Substitutions in a minibinder against the progesterone receptor

A glutamine stands beside a stretch of leucine, valine and isoleucine side chains on the ligand-binding domain of the human progesterone receptor. Its amide can both donate and accept hydrogen bonds, offering a polar foothold next to a greasy surface. This site was the target of a helical minibinder of 67 residues. All structures and binding changes described here were predicted by computation, and none was observed experimentally.

Target sequence: QDIQLIPPLINLLMSIEPDVIYAGHDNTKPDTSSSLLTSLNQLGERQLLSVVKWSKSLPGFRNLHIDDQITLIQYSWMSLMVFGLGWRSYKHVSGQMLYFAPDLILNEQRMKESSFYSLCLTMWQIPQEFVKLQVSQEEFLCMKVLLLLNTIPLEGLRSQTQFEEMRSSYIRELIKAIGLRQKGVVSSSQRFYQLTKLLDNLHDLVKQLHLYCLNTFIQSRALSVEFPEMMSEVI

Starting binder sequence: MVEELRKAIAEFARYKRALTREFQERDDSDPEEFMRRVRRNLRKIARAQRKVIRAYLEFTEEEGDAQ

Backbone model:
């Protein structure tokens, strides 16, 4: 009987995955613009706490200067949230709906009836990429860490050398994750390019989300969701 | 410290509400002044968020609630 050897660091990443997070949405009542946005804001706050707790268990992260830890979390948490939304939507509903939480699943009709259908369509691209690429859990876990480590200030970090070593380690771990199913240099290199391109596209997508929220707030007062910390390039 | 975390969360929430109010009560007669207030509030929100993140990072699960 063949035993597939999962790299130890990937096993650890699996073991530190956050628990399921609920939005606290009351699905027994008809949606209103206010109730839906209230639930999404509460979910976002719970998700930030979850990201912070997850990061404390992440190998290498606590060795960075505390200010660097704060900066990396602040710069990446929206990307981490959208990536996680994409993963849940892919795994639980095959990319057919937006699975924000078990108590907040938006099918396309609910998206259309919301005040933010365009925002939903933008986010919906990510689970469709997961379906297209058939991203494995091992790949997802490594990619999520790389998102945390993706964006830094132009002047760099206080622990810049330690940061670069950490990032390099998780890049190598992604390569190991790819190698669990992809054999051969050409196939693995193509997969690595596809997955890193997905991460680059996610970064651009999050910028679009920030601009969408800003433009909506500028053009009208319709969107009352508390996303103001996401409206600039975090600077 | 639980007190510091509670204060940071409240400050973050307060500035978010202030920005929402700016958009709800927007007066288009002076768009430059409106954008200056928005930018100021966004900077306050970013600083407050950093305090929340710091408090969570420094908070220990063993010391989170002794009651």
């Amino acid at each position: 009987q063949d035993i597939q050897l999962i790299p130890p660091l990937i096993n650890l990443l699996m073991s530190i995955e956050p628990d399921v997070i609920y939005a606290g949405h009351d699905n027994t009542k008809p949606d209103t613009s206010s109730s839906l946005l209230t639930s999404l804001n509460q979910l976002g706050e719970r998700q930030l706490l979850s990201v912070v707790k997850w990061s404390k268990s992440l190998p290498g992260f606590r060795n960075l200067h505390i200010d660097d830890q704060i900066t990396l979390i602040q710069y990446s948490w929206m990307s981490l949230m959208v990536f996680g939304l994409g993963w849940r939507s892919y795994k639980h509903v095959s990319g057919q709906m937006l699975y924000f939480a078990p108590d907040l699943i938006l099918n396309e009709q609910r998206m259309k009836e919301s005040s933010f259908y365009s925002l939903c369509l933008t986010m919906w691209q990510i689970p469709q990429e997961f379906v297209k690429l058939q991203v494995s859990q091992e790949e997802f876990l490594c990619m999520k860490v790389l998102l945390l480590l993706n964006t830094i200030p132009l002047e760099g970090l206080r622990s810049q050398t330690q940061f670069e070593e950490m990032r390099s380690s998780y890049i190598r771990e992604l390569i190991k994750a790819i190698g669990l199913r992809q054999k051969g240099v050409v196939s693995s290199s193509q997969r690595f390019y596809q997955l890193t391109k997905l991460l680059d596209n996610l970064h651009d997508l999050v910028k679009q989300l920030h601009l969408y929220c800003l433009n909506t707030f500028i053009q009208s007062r319709a969107l009352s969701v508390e996303f103001p910390e996401m409206m600039s390039e975090v600077i | 410290m639980v007190e510091e975390l509670r204060k940071a969360i409240a400050e973050f929430a307060r500035y978010k509400r202030a920005l929402t109010r700016e958009f709800q009560e927007r007066d288009d007669s002076d768009p430059e002044e409106f954008m200056r207030r928005v930018r100021r509030n966004l900077r306050k929100i970013a600083r407050a968020q950093r305090k929340v993140i710091r408090a969570y990072l420094e908070f220990t699960e063993e010391e989170g609630d002794a009651q």

In the starting model, the binder's second helix hydrogen-bonded to that glutamine, target Q74, through Q49, R50 and the backbone of A46. Binder I53, Y56 and L57 covered the neighboring hydrophobic surface, and R54 formed a salt bridge with target D67. On the first helix, binder K16 paired with target E45, and F23 rested against target F217. Each candidate was built on and compared with the reference, meaning the best design up to that point.

The takeaway for A8G was that predicted binding deteriorated. Neither alanine nor glycine at this first-helix position kept a steady contact with the target. Elsewhere, binder K16 lost its salt bridge to target E45, despite some added packing by binder F12, L19 and F23. Glycine makes a backbone more flexible, so a less stable helix is a plausible cause.

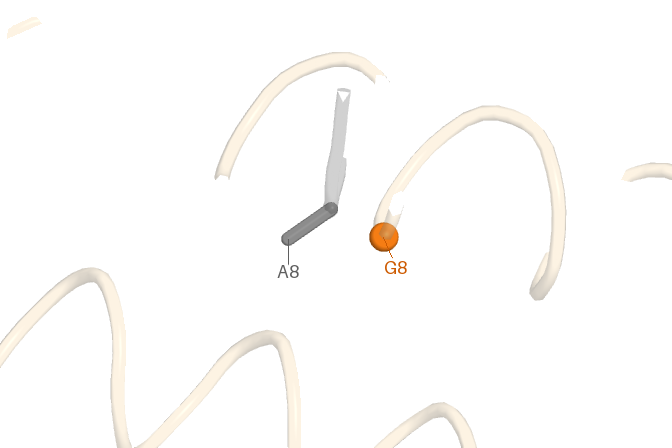
A8G, with no target residue near enough to draw; close-ups show the old side chain in gray, the new one in orange and target residues in blue. Dashes in these pictures mark polar contacts in a single prediction; the description keeps to bonds found in a majority of the models.

Swapping in F23W left a weaker predicted binder. Tryptophan lay against target F217, as phenylalanine had. New contacts appeared along the first helix, but binder R26 lost its hydrogen bond to the backbone of target I218, and binder F12 parted from target E229. The larger ring may have changed how the helix sat.

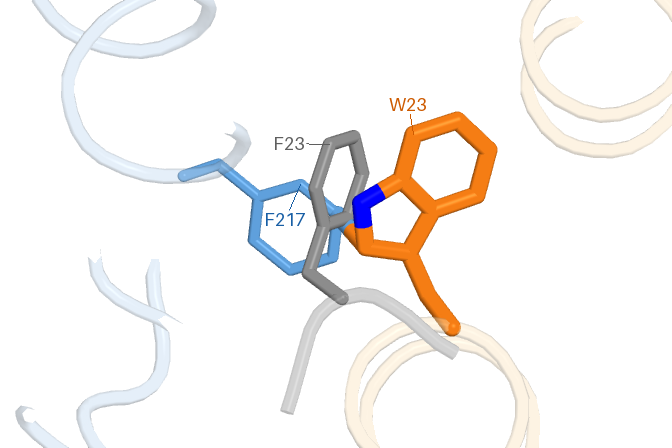
F23W beside target F217, with the old binder laid onto the new pose.

For Q49I+I53Y, the computed call was far worse. In the reference, binder Q49 hydrogen-bonded to target Q74, while I53 nestled among target L48, I70, I73 and Q74. The candidate could not be placed reliably on the target. Isoleucine cannot replace an amide's hydrogen bond, and tyrosine may have been too bulky for the space, but the two effects could not be separated.

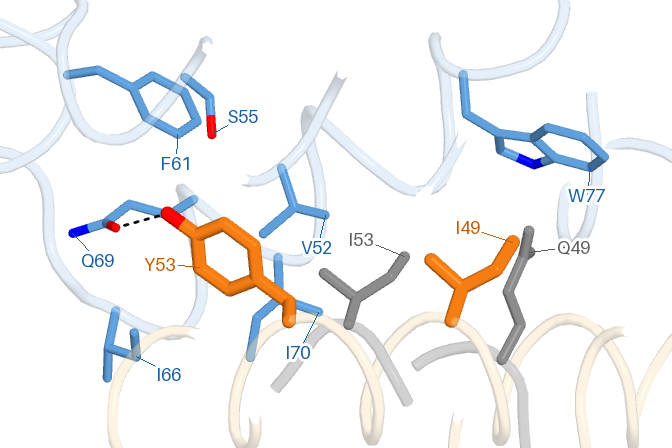
Q49I+I53Y with target V52, S55, F61, I66, Q69, I70 and W77.

Q49N+E58L likely made the binder looser than the reference, according to the prediction. Asparagine, one carbon shorter than glutamine, touched target E229 instead of hydrogen-bonding to Q74. Position 58, further along the second helix, had no lasting contact before or after. Binder K16 also switched its salt bridge from target E45 to E226, and L42 left target M231. Lost reach at position 49 could explain the decline, although E58L may have contributed.

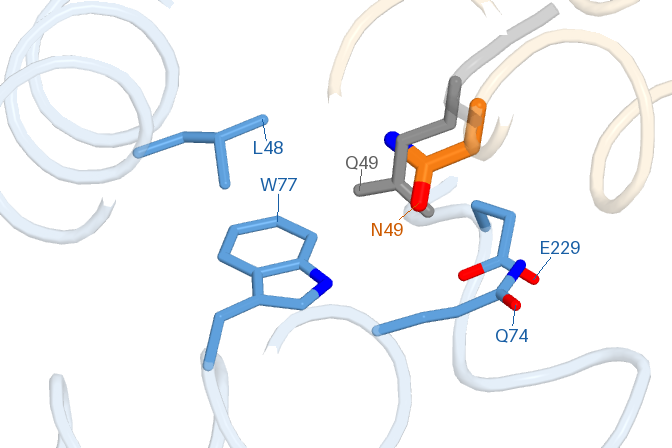
Q49N with target L48, Q74, W77 and E229.

The entry for K16Y+T20R was a large predicted regression from the reference. Binder K16 had paired with target E45 and touched P228, whereas tyrosine lay against target L214, F217 and I218. Binder T20 had only grazed target S224, whereas arginine contacted A222 and I218 and hydrogen-bonded to the latter's backbone. The binder shifted as a whole, and its F23 and R26 lost their partners. The new contacts apparently did not repay the loss of the original arrangement.

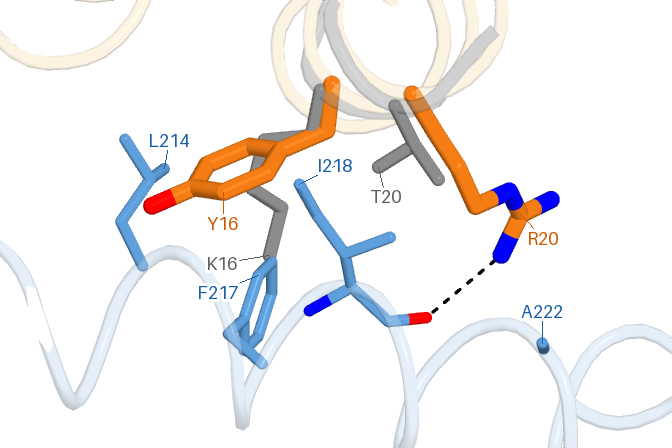
K16Y+T20R with target L214, F217, I218 and A222, the old binder laid onto the new pose.

In the L57R variant, the binder's modelled hold on the target was far weaker. This second-helix leucine had sat among target V52, K56, I66, I70 and I73, and with arginine no dependable binding arrangement emerged. Burying a charge among mostly nonpolar side chains is costly, which probably accounts for the result.

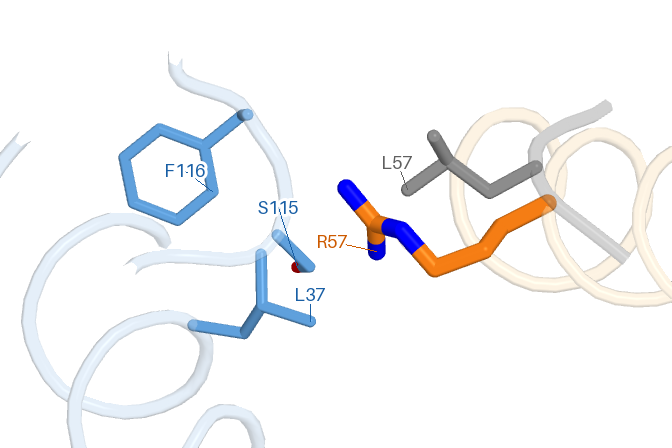
L57R with target L37, S115 and F116, the old binder laid onto the new pose.

The takeaway for A46L was that predicted binding held about steady. Leucine preserved the backbone hydrogen bond to target Q74 and added a contact with E229. Nearby, binder F12 traded target E229 for P228, while R26 lost its hydrogen bond to target I218. There seemed to be room for a larger side chain but no net benefit, so the starting design remained the reference.

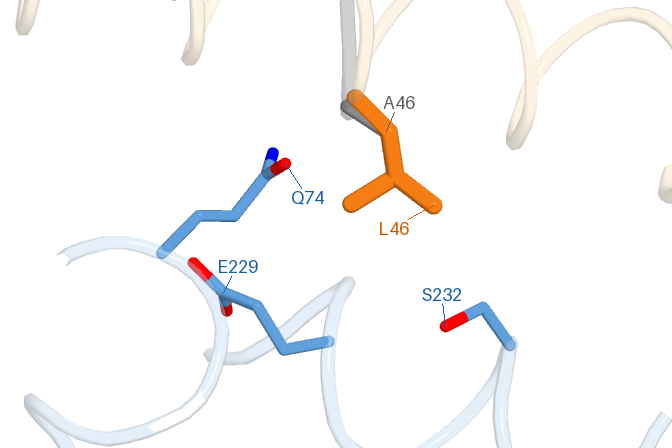
A46L with target Q74, E229 and S232.

Swapping in R50V+F59A produced a much weaker binder in the prediction, with no trustworthy placement on the target. Binder R50 had lain along target I70 and Q74 and hydrogen-bonded to T71 and Q74, while F59, in a loop, had only brushed target K56. Valine has neither arginine's reach nor its polar tip, making R50V the likelier cause, though it was not tested alone.

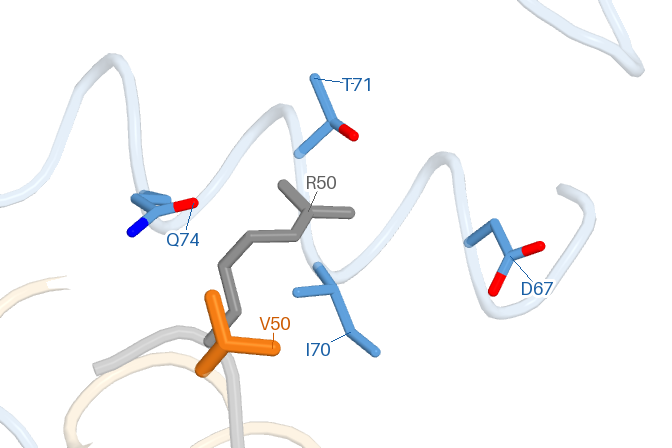
R50V with target D67, I70, T71 and Q74.

For G64L, the computed call was slightly better. Glycine in the binder's third helix had made no steady contact, whereas leucine reached target L49 and K53. Elsewhere, binder R39 met target I235, and L57 gained a backbone hydrogen bond with target R62. Leucine suits both another leucine and the hydrocarbon stem of a lysine, so it may have modestly extended the hydrophobic interface. G64L was carried forward into the reference.

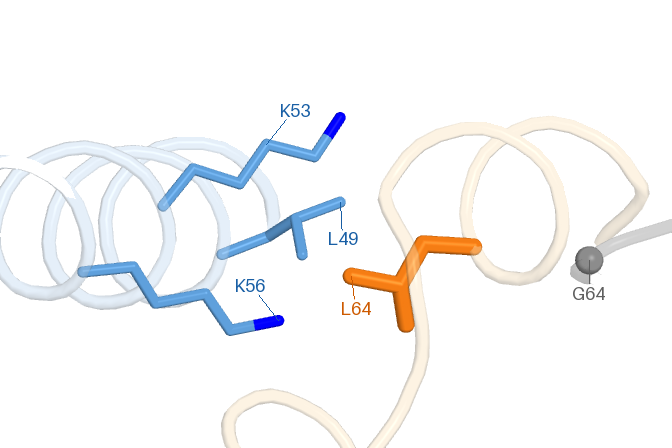
G64L with target L49, K53 and K56, the old binder laid onto the new pose.

I9K was predicted to make the binder tighter than this reference. Neither residue at this first-helix position touched the target consistently. Binder L64 gained contact with target K56, while binder K16 left target E45 and P228, and L19 left target V225. These contacts do not explain the gain, although lysine would suit a position exposed to water. The reference now carried I9K+G64L.

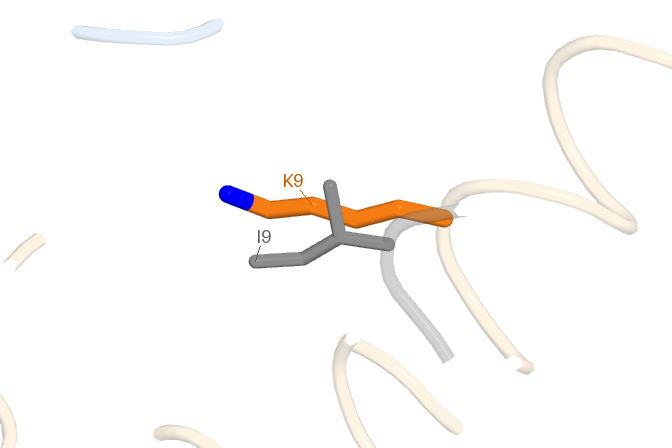
I9K, with no target residue near enough to draw.

The entry for K16R+F23Y was essentially no predicted change from the reference. Binder K16 had touched target F227 and formed a salt bridge with E229. Arginine paired with target E226 instead, still touching E229 and hydrogen-bonding to the backbone of F227. Tyrosine retained phenylalanine's contacts with target F217 and I218 and added F227. Both substitutions conserved the original chemistry, which may be why they made little difference together. Neither was kept.

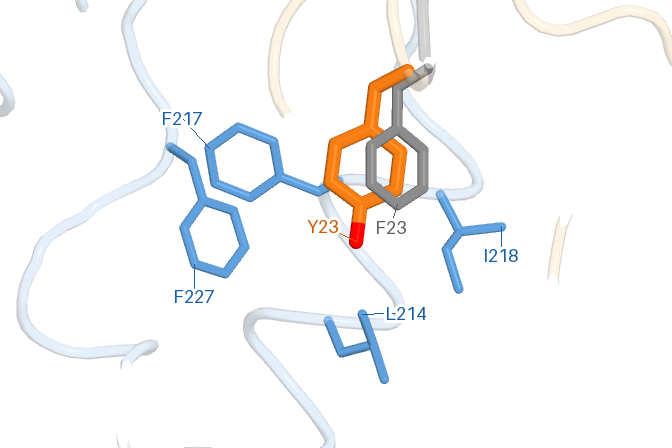
F23Y with target L214, F217, I218 and F227.

In the F12R+A46G variant, the binder's modelled hold on the target was stronger. Binder F12 had leaned on target E229 and S232, whereas arginine formed a salt bridge with E45. Glycine kept position 46's backbone hydrogen bond to target Q74, which requires no side chain. Binder L42 regained target M231, although Q49 lost its hydrogen bond to Q74. Giving acidic E45 a positive partner is an appealing explanation, but neither substitution was isolated. Both joined the reference.

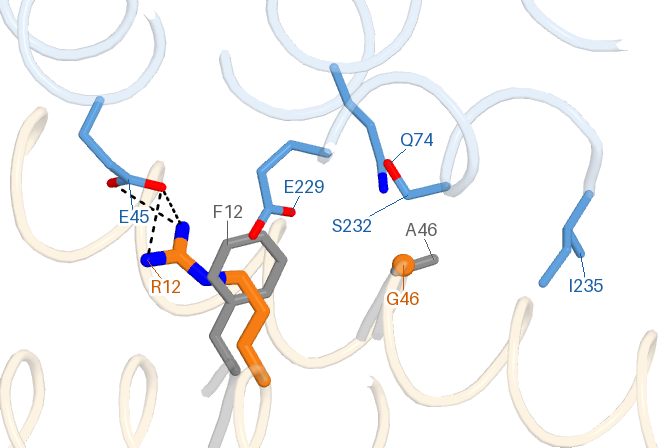
F12R+A46G with target E45, Q74, E229, S232 and I235.

The takeaway for F23I+R26W was that computed binding stayed about level. Isoleucine still covered target F217 and I218 and touched R221, though without phenylalanine's backbone hydrogen bond to it. In the adjoining loop, where arginine had scarcely reached target I218, tryptophan settled against it and made a backbone hydrogen bond with R221. Losses of packing at binder K16, T20 and L42 may have offset the gains, and the reference stood.

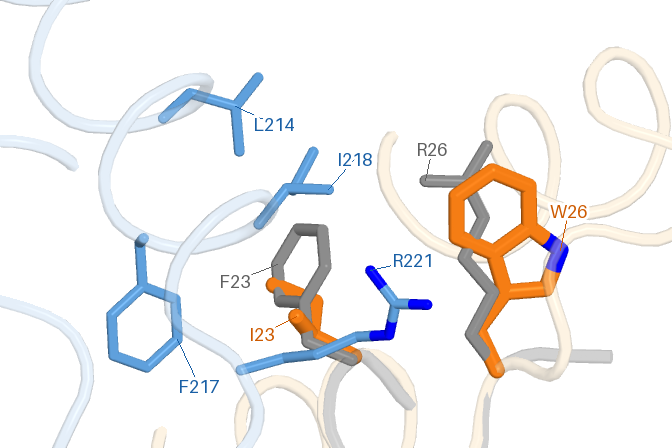
F23I+R26W with target L214, F217, I218 and R221.

Swapping in R26W+E58L left a far weaker predicted binder. Position 26 exchanged a glancing contact with target I218 for one with E226, and position 58 only skimmed target K56 either way. Yet the binder shifted, losing the salt bridge from K16 to target E229 and the contact from T20 to target V225. The substituted residues' own contacts do not explain this. R26W had been tolerated alongside F23I, and E58L had appeared in another weaker candidate, which casts suspicion on E58L without establishing its role.

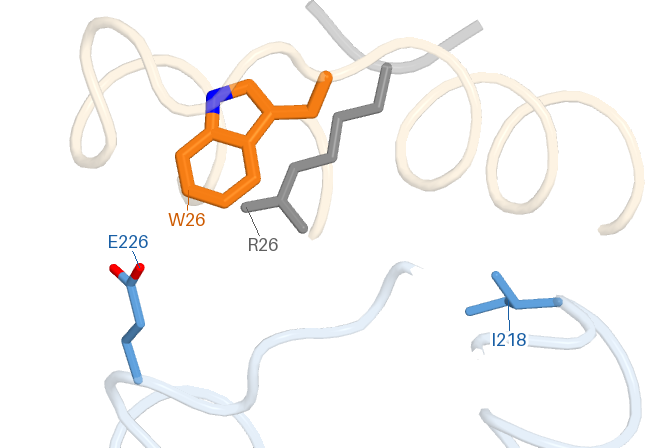
R26W with target I218 and E226.

The best design overall carried I9K+F12R+A46G+G64L. It was predicted to bind far better than the start, and its interface was modelled with confidence.

Final binder sequence: MVEELRKAKAERARYKRALTREFQERDDSDPEEFMRRVRRNLRKIGRAQRKVIRAYLEFTEEELDAQ

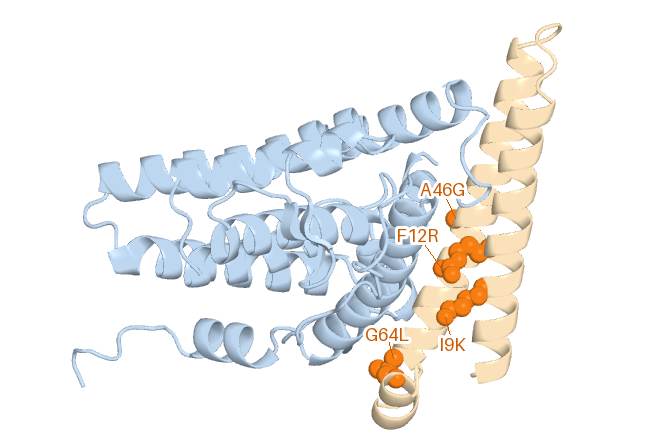
The final complex, with the target in pale blue, the binder in pale orange and the side chains that differ from the start as orange spheres.

Taken together, the predictions favored a binder anchored by its second helix. Aliphatic side chains at binder positions 53 and 57, flanked by Y56, covered target L48, L49, V52, I66, I70 and I73. Beside them, a long hydrogen-bond donor at position 50 engaged target T71 and Q74, and R54 paired with target D67. Both candidates that replaced binder Q49 fared worse, though each had a second substitution and the best design lacked that residue's hydrogen bond. Position 46 bonded through its backbone and accepted different sizes.

Around this core, the predictions favored positive side chains at binder positions 12 and 16, facing target E45 and E229, along with lysine over isoleucine at position 9 and, slightly, leucine at position 64. Position 23 suited a largely hydrophobic side chain smaller than tryptophan against target F217 and I218. The changes to avoid were arginine at position 57, glycine at position 8 and tryptophan at position 23. On the less certain evidence of paired substitutions, the predictions also disfavored shortening R50, placing tyrosine at position 16 or 53, and replacing binder E58 with leucine.